Designing a minibinder against ubiquitin like domain containing CTD phosphatase 1

Our target comes from ubiquitin like domain containing CTD phosphatase 1: MALPIIVKWGGQEYSVTTLSEDDTVLDLKQFLKTLTGVLPERQKLLGLKVKGKPAENDVKLGALKLKPNTKIMMMGTREESLEDVLGPPPDNDDVVNDFDIEKFFLQH

Our starting binder has 89 residues: SKELKEAIKIIKKLLKSSGKSRELIRDIYLFLKNDFDPNDPESVDYLEDLLNYYGISKEIFKEFVKLFKKNKELLIDMFEKLYKFFQSQ

The site has two parts. On the target's strands, L46, M73 and M75 form a hydrophobic patch bordered by positive K44 and K49, and the binder covers it with its second and third helices. Toward the target's C terminus, F99, I101, F104 and F105 meet the binder's first and fifth helices.

Every complex here is modelled, and every outcome is predicted rather than measured. Each mutant is built on the running best and compared with it.

We begin with D to A at position 49. In the binder's third helix, D49 rests against target L46, hydrogen bonds to the backbone of G47 and pairs with K49. The predicted hold on the target is far looser. The mutant finds no reliable placement, so we can only suspect that those polar links matter.

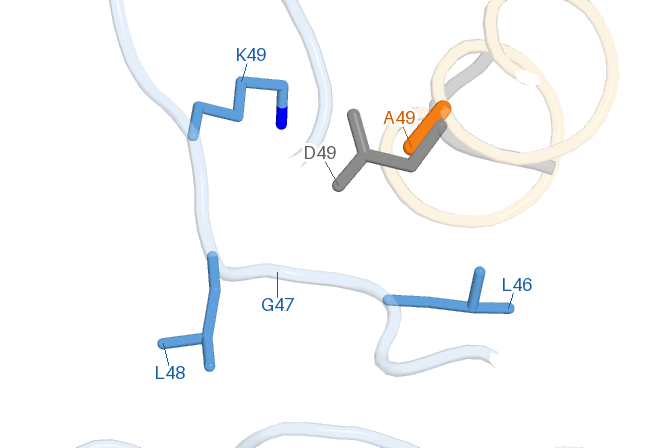
D to A at position 49, laid onto the earlier pose near target L46, G47 and K49, with the old side chain gray, the new one orange and target residues blue. Each close-up shows one of several predicted models, with close polar atoms joined by dashes; only those that persist from model to model count as bonds in the text.

Next is G to D at position 19, where the loop glycine grazes target D91 and D93. Our model suggests that recognition is essentially unaffected. The aspartate finds no lasting partner, which may be why its charge matters little.

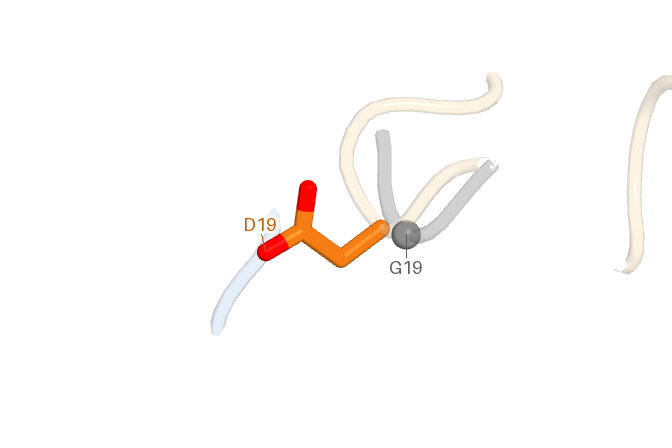
G to D at position 19, with no target residue near enough to draw.

Now take two substitutions in the third helix, N to Y at position 52 and Y to I at position 53. Both old residues touch target P54 and hydrogen bond to the target's backbone, and the tyrosine also lies against target K44 and L46. Predicted affinity comes out ahead, and this becomes the running best. Binder Y52 now covers target K53 and P54, I53 meets target K44 and P54, and binder R26 gains a hydrogen bond to target T77. Better packing may outweigh the lost backbone bonds, though we cannot credit either substitution alone.

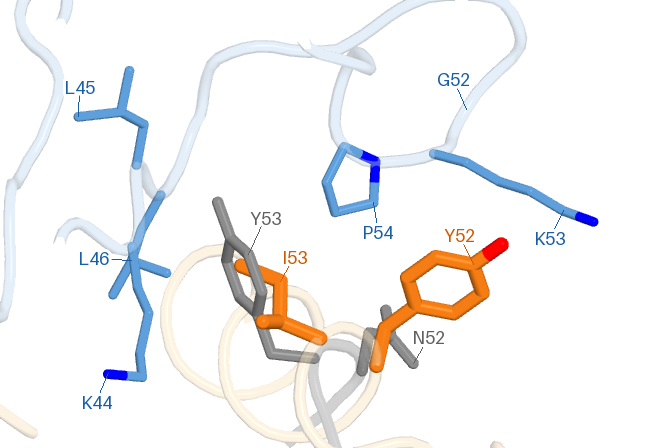
N to Y at position 52 and Y to I at position 53, near target K44, K53 and P54.

We turn to S to K at position 21, a loop serine resting on target V96. The computed bond with the target is about as strong as in the running best. Lysine keeps that contact and finds no other, so its extra length seems to add little.

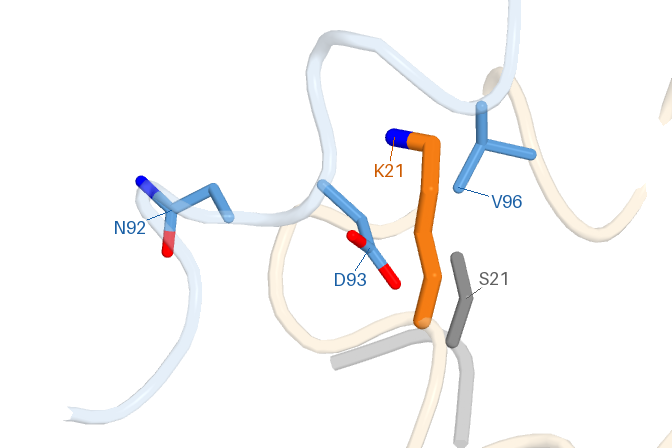
S to K at position 21, near target N92, D93 and V96.

Here S to K at position 21 comes with Y to M at position 46. The serine touches target V96, while the third-helix tyrosine lies across target L46, G47, I72 and M73 and bonds to the backbone of K71. Modelled binding roughly parallels the running best. Methionine retains most of the packing without the hydrogen bond, and the lysine bonds to target D93 and N97. A flexible hydrophobic chain may be an adequate stand-in for the ring, although the lysine could be compensating.

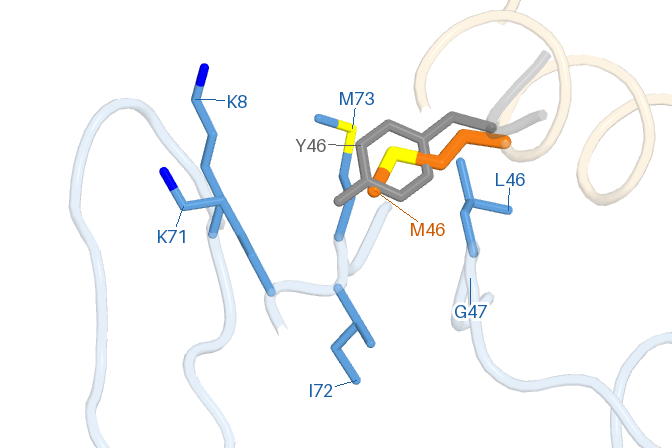
Y to M at position 46, near target L46, I72 and M73.

Consider K to E at position 12 with L to M at position 50. In the first helix, binder K12 touches target I101 and pairs with E102; in the third, binder L50 sits on target L46 and M75. The predicted hold is looser. Both new residues keep the packing, but the salt bridge disappears. Placing an acid near target E102 is a plausible cause, though methionine may contribute.

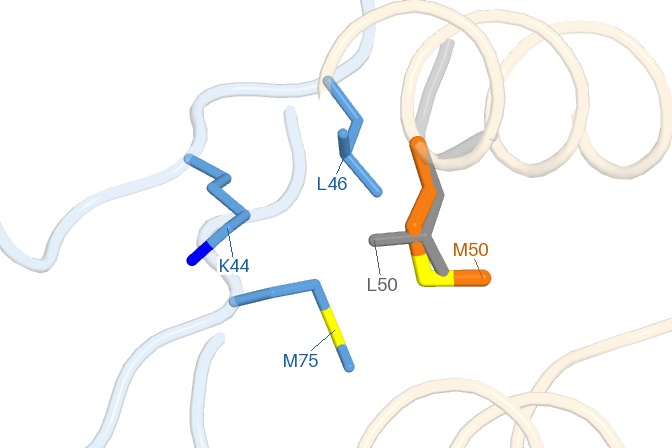
L to M at position 50, near target K44, L46 and M75.

Then comes K to G at position 20, a loop lysine with no lasting target contact. Our model suggests that this enhances recognition, and we carry it forward. Glycine only brushes target V96, while binder E23 gains a salt bridge to target R42. Glycine allows backbone shapes that other residues resist, so it may help the neighboring helix settle.

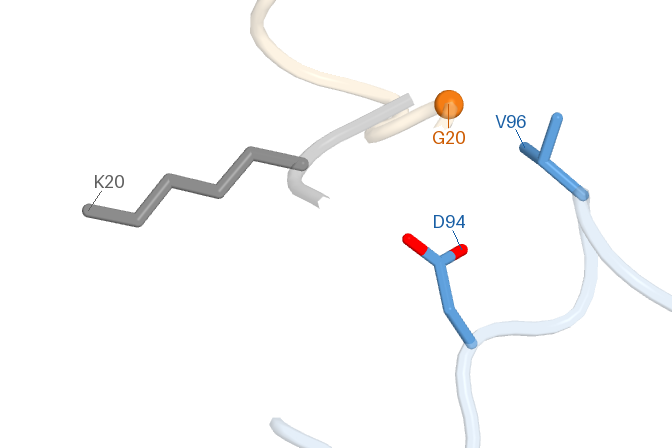
K to G at position 20, with the old binder laid onto the new pose near target D94 and V96.

In the second helix we have R to Q at position 26, where arginine hydrogen bonds to target T77. Expected affinity comes out about even. Glutamine merely skims target T77, L82 and L86, suggesting that this hydrogen bond is dispensable.

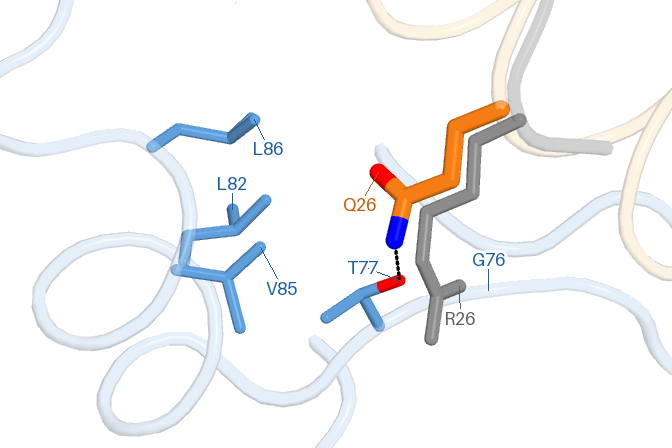
R to Q at position 26, near target T77, L82 and L86.

Now try Y to I at position 46, replacing the ring that spans target L46, G47, I72 and M73 and bonds to K71. The modelled bond with the target is much weaker. Isoleucine reaches only target L46 and M73. Methionine also lacked the hydrogen bond, so the likelier problem is shape: a short, branched chain covers less of this patch.

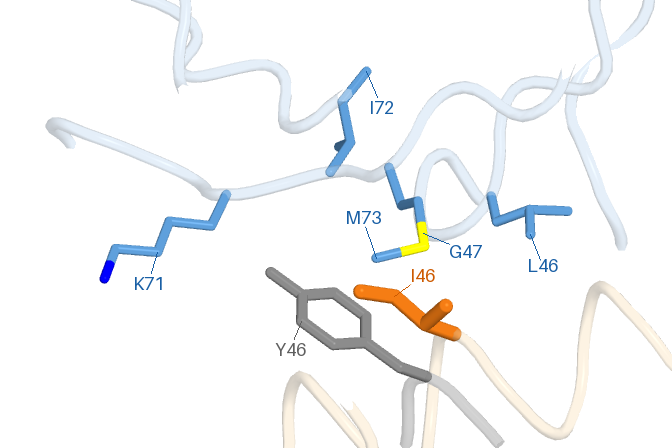
Y to I at position 46, near target L46, K71, I72 and M73.

One helical turn along is L to F at position 50, where leucine nestles against target K44, L46 and M75. Predicted binding falls far short of the running best. Of these partners, phenylalanine keeps only L46, and distant contacts with target I101 and F105 also slip. The rigid ring may be too bulky, shifting the whole binder.

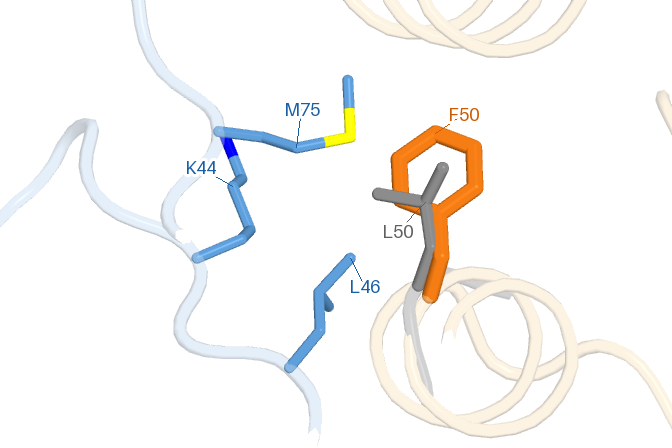
L to F at position 50, near target K44, L46 and M75.

Next is D to M at position 49. The aspartate touches target L46 and P54, bonds to the backbone of G47 and pairs with K49. The computed hold is far looser. Methionine still lies against target L46, K49 and P54, but the polar links vanish, as does binder D45's salt bridge. Packing apparently cannot replace the carboxylate.

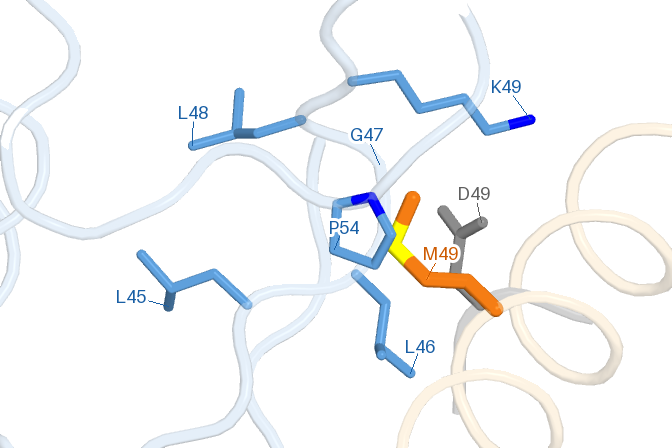
D to M at position 49, near target L46, G47, K49 and P54.

Nearby is D to S at position 45, another third-helix aspartate paired with target K49. Our model suggests improved recognition, making this the running best. Serine hydrogen bonds to that same lysine, binder D49 now packs against it, and binder R22 and R26 gain contacts with target P88 and L86, respectively. Perhaps a small neutral partner lets the lysine settle better against the remaining aspartate.

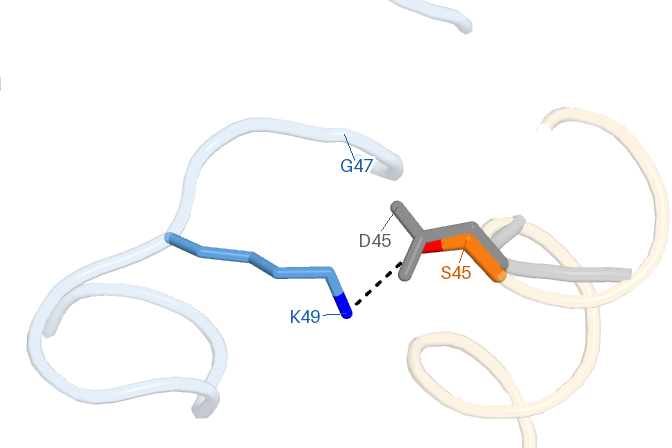
D to S at position 45, near target G47 and K49.

On this background we revisit S to K at position 21, where serine now just grazes target V96. Predicted affinity comes out behind. Lysine grazes the same residue, and binder L50 loses touch with target K44. The local contacts do not explain the drop, but a substitution that was harmless earlier need not stay so once other positions change.

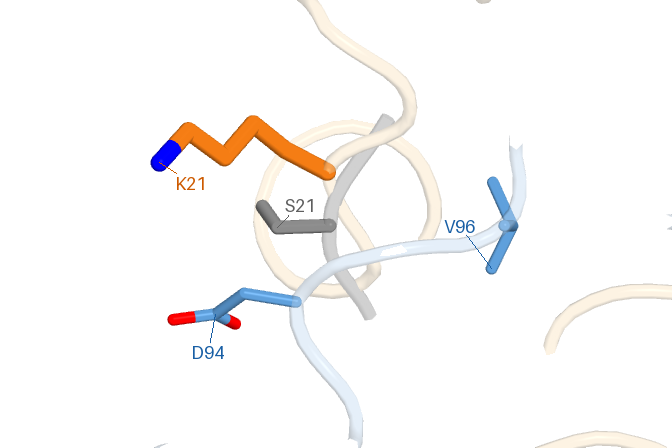
S to K at position 21, near target D94 and V96.

We also revisit D to A at position 49. The aspartate now presses on target L46, K49 and P54, with its hydrogen bond and salt bridge intact. The bond with the target is predicted to be much weaker. Alanine retains only target L46, and binder R22 and E23 lose polar links elsewhere. Together with the methionine result, this suggests that the aspartate anchors the wider interface.

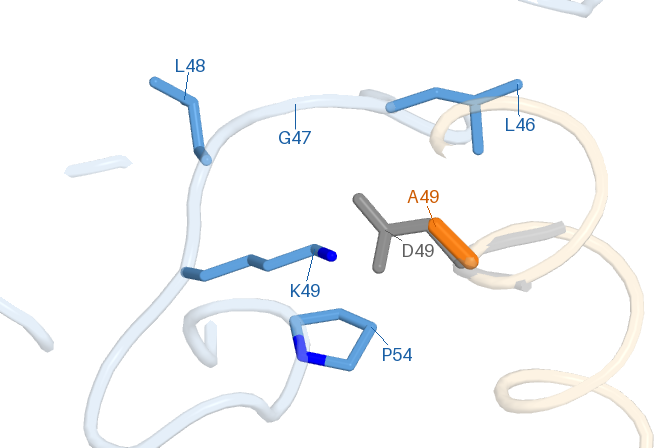
D to A at position 49, near target L46, G47, K49 and P54.

Now combine R to K at position 26 with Y to D at position 54. The arginine lies along target V85 and L86, and the third-helix tyrosine both packs against and hydrogen bonds to target K44. Modelled binding greatly underperforms the running best. The new lysine bonds to target T77 and the aspartate pairs with target K44, but the old packing goes, along with binder E23's bridge to K44. A new charge pair seems poor compensation, though we cannot divide the blame.

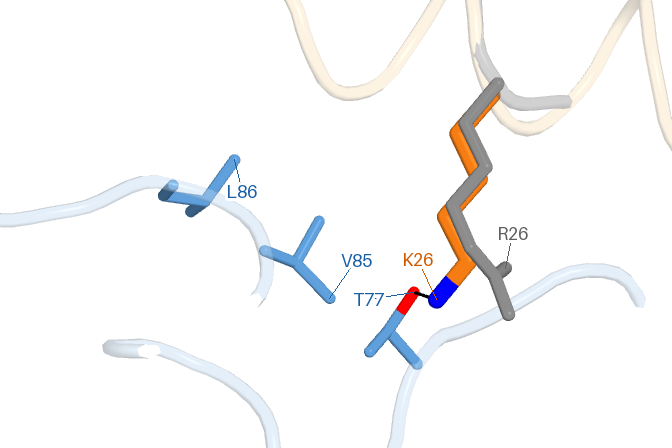
R to K at position 26, near target T77, V85 and L86.

With E to D at position 42, we shorten a third-helix acid that brushes target K71. The expected hold is neither noticeably tighter nor looser. Aspartate has no persistent contact, consistent with a peripheral position.

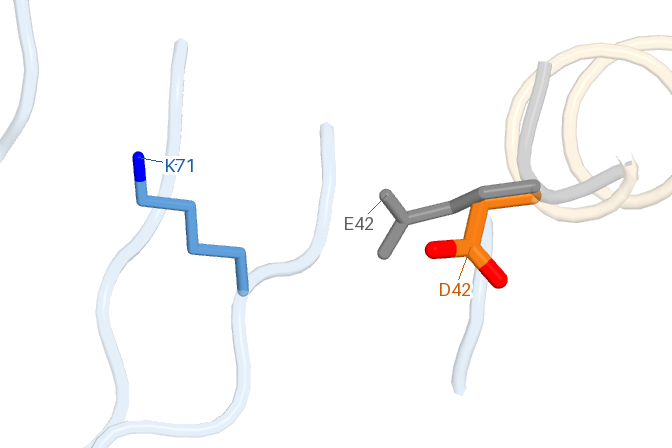
E to D at position 42, near target K71.

Back in the loop, take G to K at position 20 with S to Y at position 21. Both old residues skim target V96, and glycine also skims N97. Our model suggests that the pair severely hinders recognition. Tyrosine lies on target V95 and V96, lysine finds no steady partner, and binder E23 loses target R42. That bridge arrived with glycine, so undoing the loop's freedom may be part of the cost, as may tyrosine's bulk.

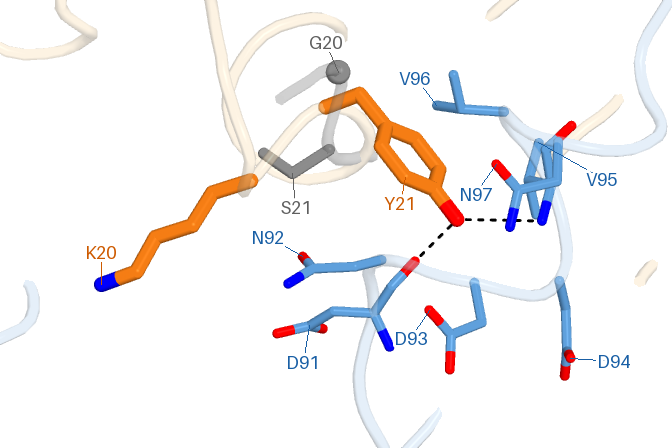
G to K at position 20 and S to Y at position 21, near target V95, V96 and N97.

Another mutant joins S to K at position 21 with Y to V at position 52. The serine grazes target V96, and the tyrosine covers target K53 and P54. Computed affinity comes out far behind. Lysine makes no lasting contact, valine reaches only target P54, and binder R22 loses contacts with target L86 and P88. Lysine already hurt by itself on this background, and losing the ring probably adds to the damage.

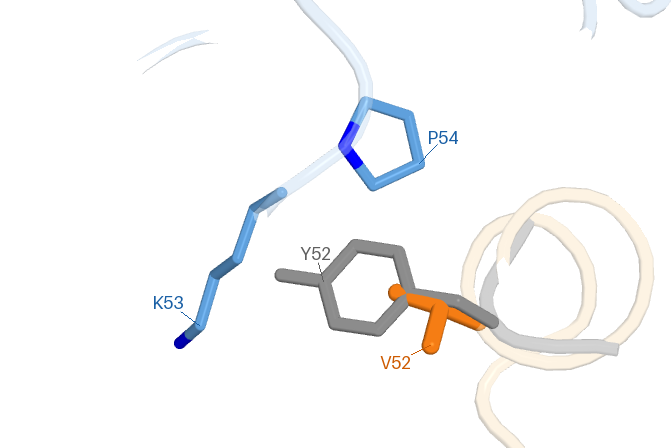
Y to V at position 52, near target K53 and P54.

Now take E to S at position 23 with F to I at position 64. The second-helix glutamate bridges target R42 and K44, while the fourth-helix phenylalanine has no steady target contact. The predicted bond with the target is weaker. Serine only brushes target L86, and isoleucine remains without a partner. The lost salt bridges are the simplest explanation, though position 64 could affect the binder's own fold.

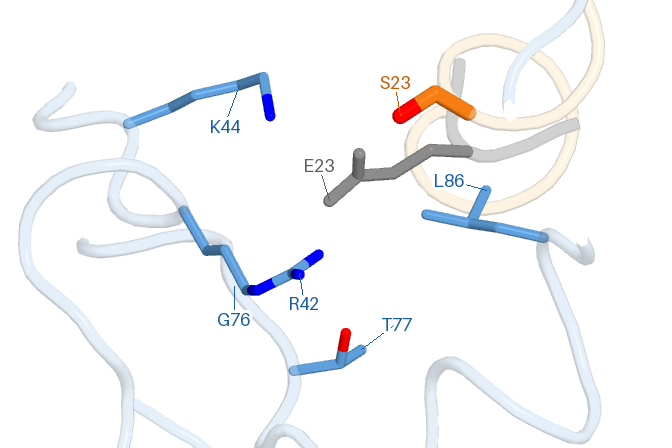
E to S at position 23, near target R42, K44 and L86.

The best design overall therefore carries K to G at position 20, D to S at position 45, N to Y at position 52 and Y to I at position 53. It is predicted to bind far better than the start, with a confidently modelled interface.

Here is its sequence: SKELKEAIKIIKKLLKSSGGSRELIRDIYLFLKNDFDPNDPESVSYLEDLLYIYGISKEIFKEFVKLFKKNKELLIDMFEKLYKFFQSQ

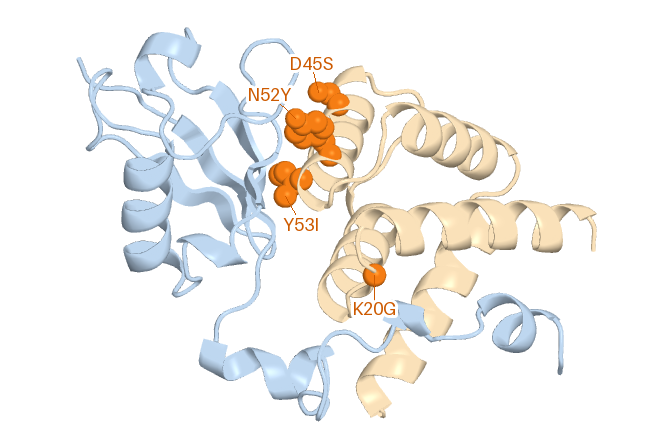
The whole final complex, with the target pale blue, the binder pale orange and side chains that differ from the start as orange spheres.

So what does this target want? The predictions favor a closely fitted third helix on the binder. That means aspartate at 49 to engage target G47 and K49, small polar serine at 45, and leucine at 50 over the hydrophobic patch. Position 46 appears to need reach, from tyrosine or perhaps methionine, while tyrosine at 52 and isoleucine at 53 together suit target P54.

Elsewhere on the binder, the predictions favor glycine at 20 and serine at 21. Less certainly, since they were changed only in pairs, they favor keeping K12, E23 and Y54. Binder I8, L82, F85 and F86 cover the target's C-terminal hydrophobic residues, but were never varied. For predicted binding, avoid removing the carboxylate at 49, putting a short branched chain at 46 or a ring at 50, and loading the loop at 20 and 21 with large side chains.